Mutating a minibinder against a reactive intermediate/imine deaminase

The target was a reactive intermediate/imine deaminase from Actinomycetota: MAEFITEGPGVPPAAGPYSAGVVSGDLCFLSGQIALDPDGAGLVGATTAEQIRQALRNLFAVAAAGGFAANEVVLINVLLTDVGDFPVVNDAYAAELPDGHRPARMTFQAAALPLGAKVEVQGFARHA

The starting design was an 85-residue minibinder: SSEEEEDEEVEKQIRLLRRQANVAVYALKYAEEDEKEKIKEEIEELIEEMEKVVKERNEKGGNFELKITWNAPKYALTIRFRKIN

The binder's first helix lay across a target helix bearing R57, F60, A61, A64 and A65, and across the following loop at G67–A69. Around this largely nonpolar patch, the target presented E3, P9, N71, E72, the A95–D99 stretch and the terminal H127 and A128.

All structures and outcomes here were computational predictions about the interface, and none was measured. Each step mutated the best design so far, called the parent.

Step 1. R18Y replaced a first-helix arginine that formed a salt bridge with target E72 and both touched and hydrogen-bonded to target H127. Computationally, the mutant bound far less favorably than the parent and was dropped. It could not be placed on the target with confidence, so losing the charge pair was only a possible explanation.

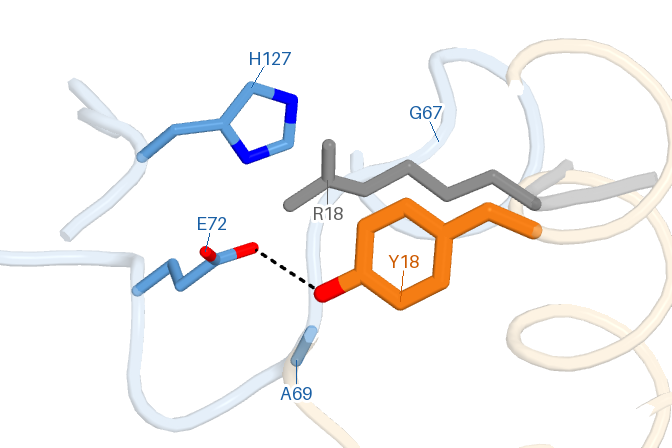
R18Y near target G67, E72 and H127, with the old side chain in gray, the new one in orange and target residues in blue. Throughout, dashed lines are the polar contacts of just the one model drawn; the description keeps to bonds found in a majority of the models.

Step 2. N22A shortened a residue one helical turn along, which rested on target A64, G67, F68 and A69 and hydrogen-bonded to the G67 backbone. Predicted affinity rose, and the mutant became the parent. A22 still touched A64, G67 and F68. Binder K74 lost its salt bridge to target D99, but Y26 reached target A64, R19 bonded to the target A65 backbone, and the L77 backbone bonded to target N71. The smaller side chain probably let the helix settle closer.

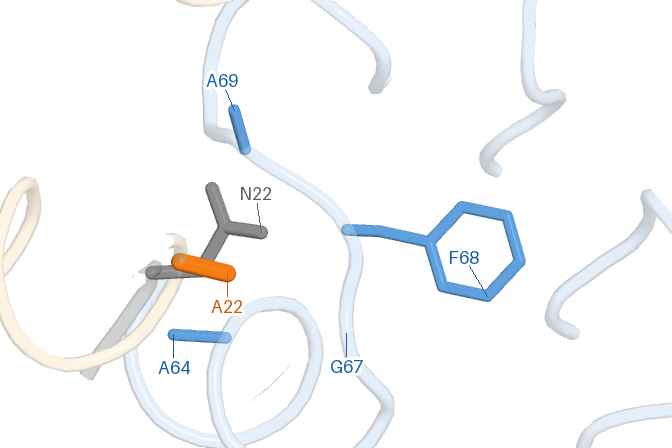
N22A beside target A64, G67, F68 and A69.

Step 3. V23I and Y26F changed the middle of the helix. V23 touched target P9 and A64, while Y26 lay on target F60, A61 and A64 and hydrogen-bonded to the R57 backbone. Modelled binding improved, and both mutations were kept. I23 added a contact with target A65, and F26 traded the hydrogen bond for packing against R57. Fuller nonpolar coverage plausibly suited this patch, though neither mutation could be credited alone.

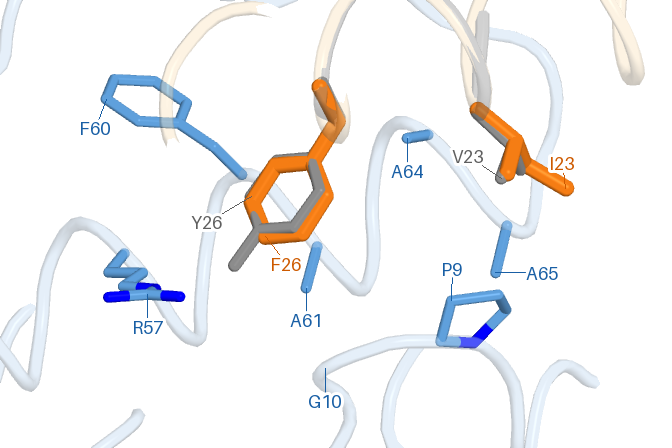
V23I and Y26F among target P9, R57, F60, A61, A64 and A65.

Step 4. I23V trimmed the side chain covering target P9, A64 and A65, and R80E reversed a charge on the binder's second strand that only grazed target A128. The predicted effect was unfavorable, so the parent stayed. V23 no longer reached A65, and E80 made no lasting contact. Binder A22 also lost target F68, and L77 and T78 lost their hydrogen bonds to target N71. Looser packing may have mattered, as may the new charge.

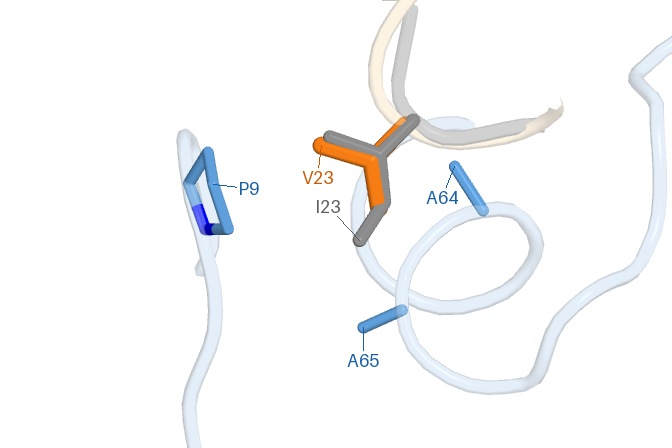
I23V beside target P9, A64 and A65.

Step 5. F26N put a small amide in place of the ring spanning target R57, F60, A61 and A64. According to the model, binding decreased, and the mutation was discarded. N26 touched only A64, and the contacts from A22 to target F68 and from L77 to target N71 disappeared. Asparagine was probably too short and polar to cover this surface.

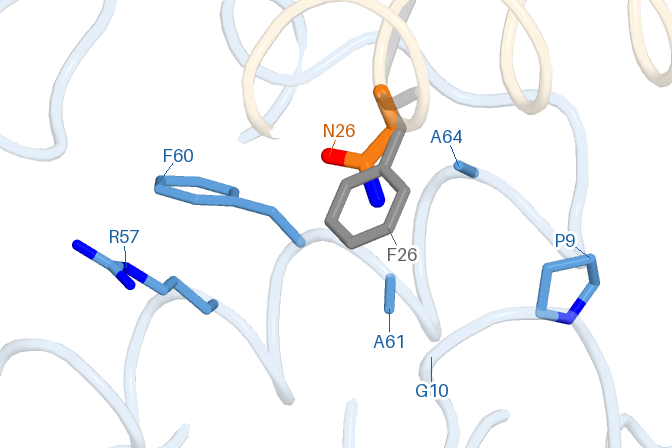
F26N with target R57, F60, A61 and A64.

Step 6. A76T enlarged a second-strand residue that leaned on target N71. All told, the variant was predicted to bind about as well as the parent, which was retained. T76 touched the same residue, suggesting that there was room for threonine but little to gain from it.

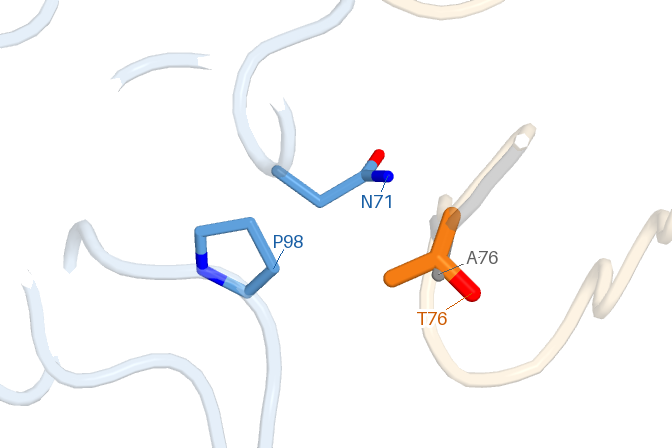
A76T near target N71 and P98.

Step 7. R18K altered the arginine that paired with target E72 and touched H127, while R80Y altered the one skimming target A128. In the computation, this binder compared unfavorably with the parent and was set aside. Y80 settled against A128, and K18 kept H127 but lost the salt bridge. Positive charge alone apparently did not reproduce arginine's geometry, although either mutation could have carried the cost.

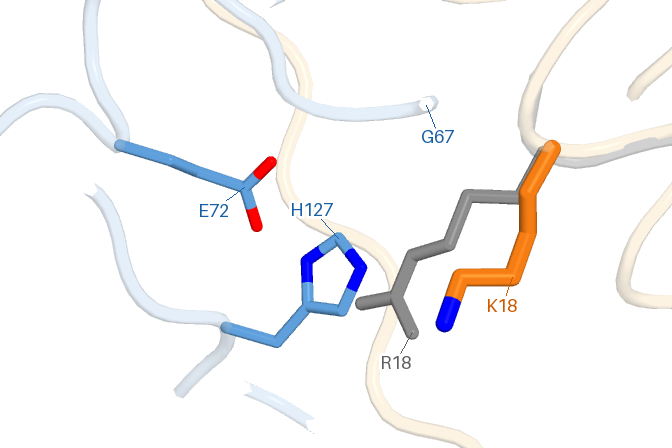
R18K near target G67, E72 and H127.

Step 8. K29I replaced a helix lysine that hydrogen-bonded to the backbone of target E96, and L77I changed the strand residue whose backbone bonded to target N71. With both introduced, predicted affinity fell, and neither was kept. I29 merely brushed target A70. I77 retained its bond to N71, but neighboring T78 lost its own. One likely factor was that an isoleucine side chain cannot donate a hydrogen bond as lysine did.

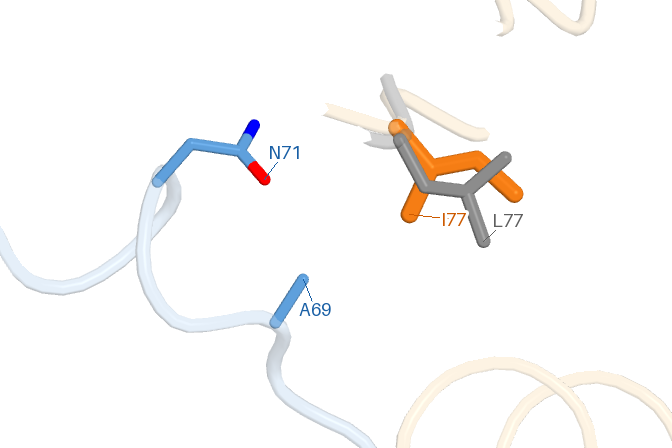
L77I beside target A69 and N71.

Step 9. R19K, I23Y and Y30H changed the helix together. R19 formed a salt bridge with target E3, bonded to the backbone at A65 and G66, and touched A65 and G67. I23 covered target P9, A64 and A65, while Y30 lay on target R57 and bonded to E96. Computed binding worsened, and the parent stood. K19 kept the salt bridge without the backbone bonds, Y23 kept the same partners, and H30 held only R57. Binder K29 shifted its hydrogen bond to target A95, K74 gained a backbone bond to target D99, and F26 lost target A64. The lost contacts may have outweighed the gains, but no single mutation could be blamed.

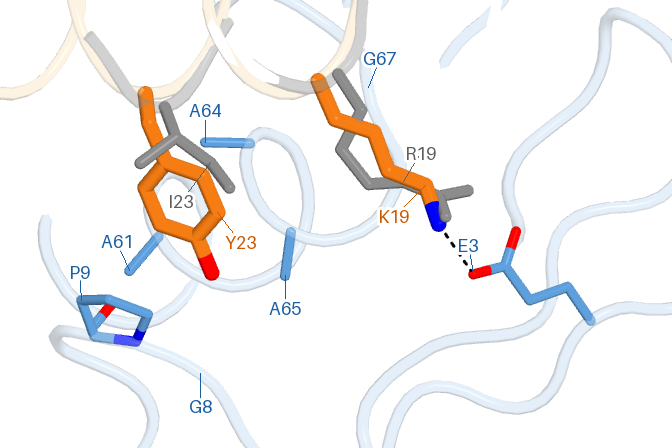
R19K and I23Y among target E3, P9, A64, A65 and G67.

Step 10. R18Y replaced the arginine on target E72 and H127, and F26W enlarged the ring on target R57, F60, A61 and A64. The predicted effect was favorable, making this the new parent. Y18 lay against target G67, E72 and H127 and hydrogen-bonded to E72. W26 left A64 but reached target P9 and G10 and bonded to the R57 backbone, while binder I79 gained target H127. R18Y had fared very poorly in step 1, so its value seemed to depend on its surroundings, perhaps W26 or the earlier helix mutations.

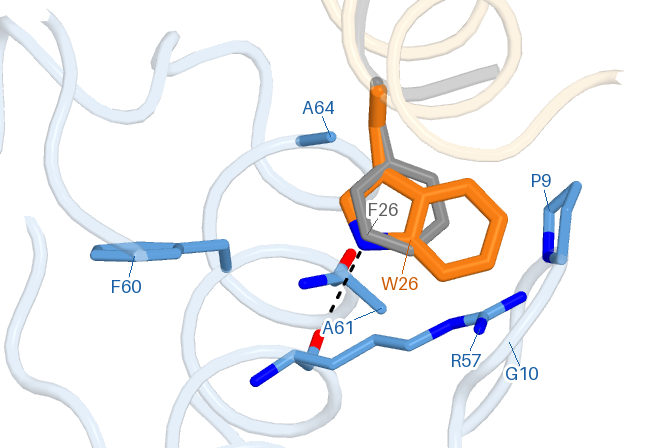
F26W among target P9, G10, R57, F60, A61 and A64.

Step 11. W26F shrank the ring that touched target P9, G10, R57, F60 and A61, and I79V shortened the strand residue on target H127. Overall, the variant was expected to bind far more weakly, and it was dropped. F26 regained A64 but gave up P9, G10 and the backbone bond. V79 had no stable contact, and Y18 lost target G67. Packing thinned in both places, so either could have contributed.

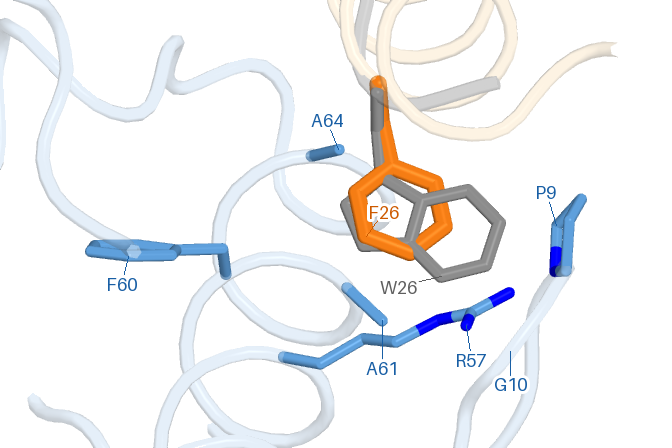
W26F with target P9, G10, R57, F60, A61 and A64.

Step 12. I23W placed a large ring where isoleucine met target P9, A64 and A65. Computationally, the mutant bound much less favorably than the parent and was rejected. W23 touched only P9. Binder R19 lost target A65, A22 lost target A64, and W26 exchanged P9 for A64. The added bulk probably disturbed how the helix sat.

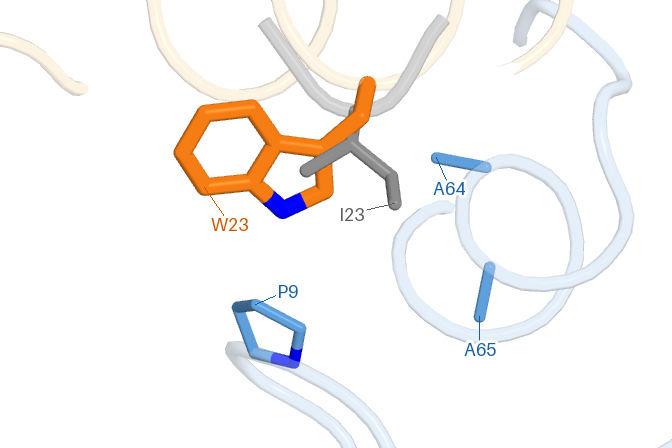
I23W beside target P9, A64 and A65.

Step 13. L77P and R80Y changed the second strand, where the L77 backbone bonded to target N71 and R80 grazed target A128. Modelled affinity fell, leaving the parent in place. P77 made no persistent contact, and binder A22, A76 and I79 lost target G67, N71 and H127, respectively. Gains such as Y80 against A128 and a salt bridge from K29 to target E96 did not compensate. Proline lacks a backbone NH and often distorts strands, making it the likelier cause.

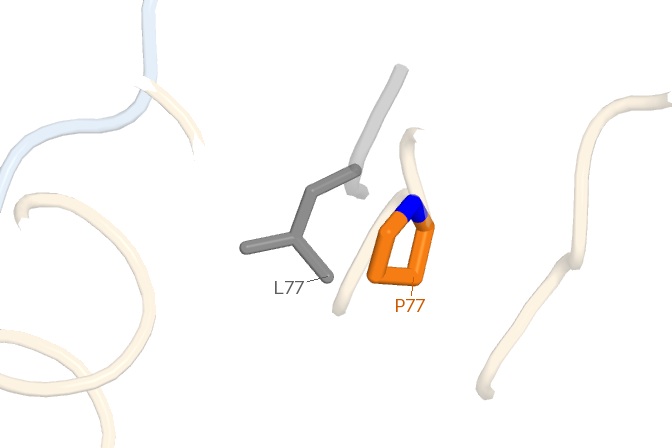
L77P, with the old binder laid onto the new pose and no target residue close enough to draw.

Step 14. Y18H put a smaller ring in place of the tyrosine that touched target G67, E72 and H127 and bonded to E72. Predicted binding worsened sharply, so tyrosine stayed. H18 touched H127 and bonded to the G67 backbone but lost E72, and binder I79 came away from H127. Histidine was probably too short to engage E72 and H127 together.

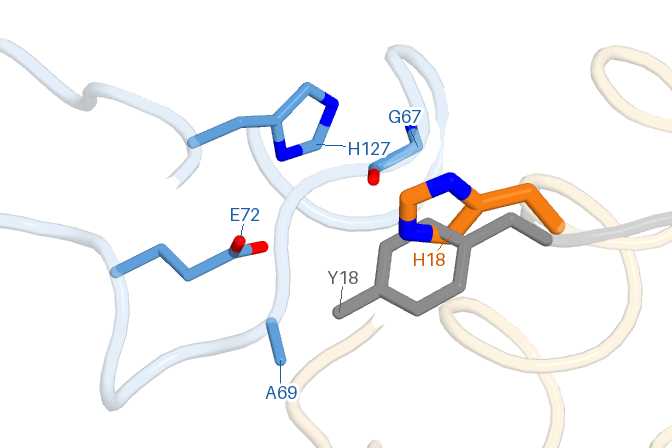
Y18H near target G67, A69, E72 and H127.

Step 15. L77K added a charge at the strand position bonded through its backbone to target N71, and R80V removed one at the fringe of target A128. The computed effect was strongly unfavorable, and both were discarded. No reliable bound arrangement emerged, so contacts could not explain the result.

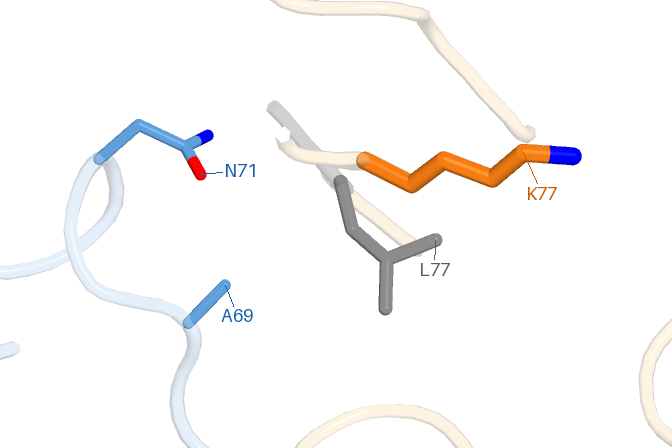
L77K near target A69 and N71, with the variant laid onto the parent's pose.

Step 16. Y18R replaced the tyrosine on target G67, E72 and H127, and K29E reversed the charge of the lysine bonded to the target E96 backbone. According to the model, binding decreased greatly, and the parent was kept. R18 recovered its salt bridge to E72 and its bond to H127, and K74 paired with target D99. However, E29 found no steady partner, and binder A76, L77 and I79 lost their hold on target N71 and H127. Repulsion between E29 and E96 was plausible, as was a cost from the loosened strand.

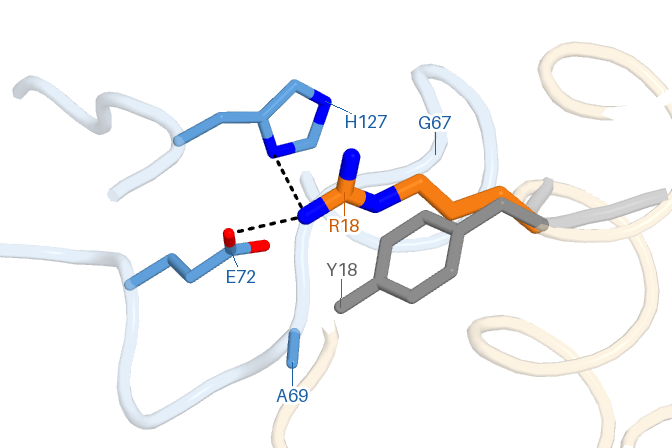
Y18R near target G67, A69, E72 and H127.

Step 17. E4K, W26F and K29R all fell in the first helix. E4 had no regular target contact, W26 spanned target P9, G10, R57, F60 and A61, and K29 bonded to the target E96 backbone. All told, the variant was predicted to bind more strongly, and it became the parent. K4 stayed off the interface, F26 covered R57, F60, A61 and A64, and binder A22 and K74 lost contact with target A64 and D99, respectively. R29 lay against E96 and bonded to the backbone of target A95, E96 and L97. Arginine's broad hydrogen-bonding head offered the likeliest explanation, though K29R was never tested alone.

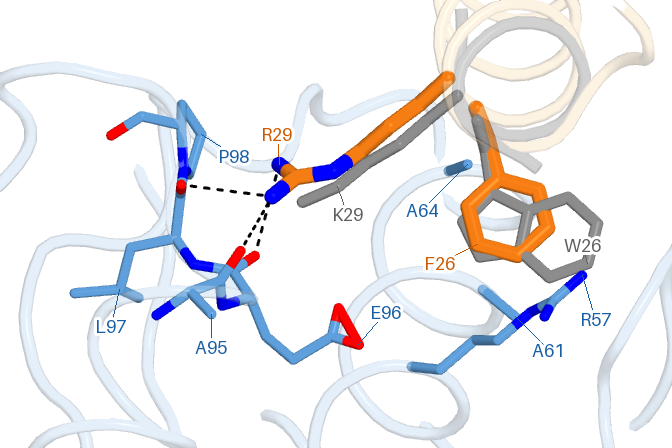
W26F and K29R with target R57, A61, A64, A95, E96 and L97.

The design from step 17 was the best overall and was predicted to bind far better than the start. It carried E4K, R18Y, N22A, V23I, Y26F and K29R: SSEKEEDEEVEKQIRLLYRQAAIAVFALRYAEEDEKEKIKEEIEELIEEMEKVVKERNEKGGNFELKITWNAPKYALTIRFRKIN

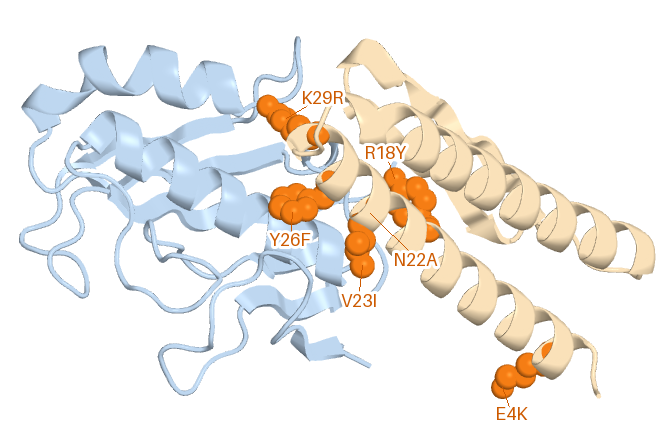
The final complex, with the target in pale blue, the binder in pale orange and side chains that differ from the start as orange spheres.

Against this target, the predictions favored a helix with a close-fitting nonpolar center. That meant a small alanine at binder position 22 against the target's G67–F68 loop, isoleucine at 23 over P9, A64 and A65, and an aromatic ring at 26 across R57, F60 and A61. Phenylalanine and tryptophan both served at 26 and were never compared in isolation.

Around that center, they favored long side chains able to form hydrogen bonds. Tyrosine at 18 joined target E72 and H127, though it appeared in an improved design only once the center had changed. R19 reached target E3 and nearby backbone, R29 met the target's A95–L97 backbone, and Y30 linked target R57 and E96. The second strand added A76 and the L77 backbone at target N71, with I79 resting on target H127 and bonding backbone to backbone with A128.

The predictions argued most directly against asparagine at 22 or 26, tryptophan at 23 and histidine at 18. Combined mutations also suggested avoiding lysine at 18 or 19, a nonpolar or acidic residue at 29, proline or lysine at 77, and a shorter side chain at 79.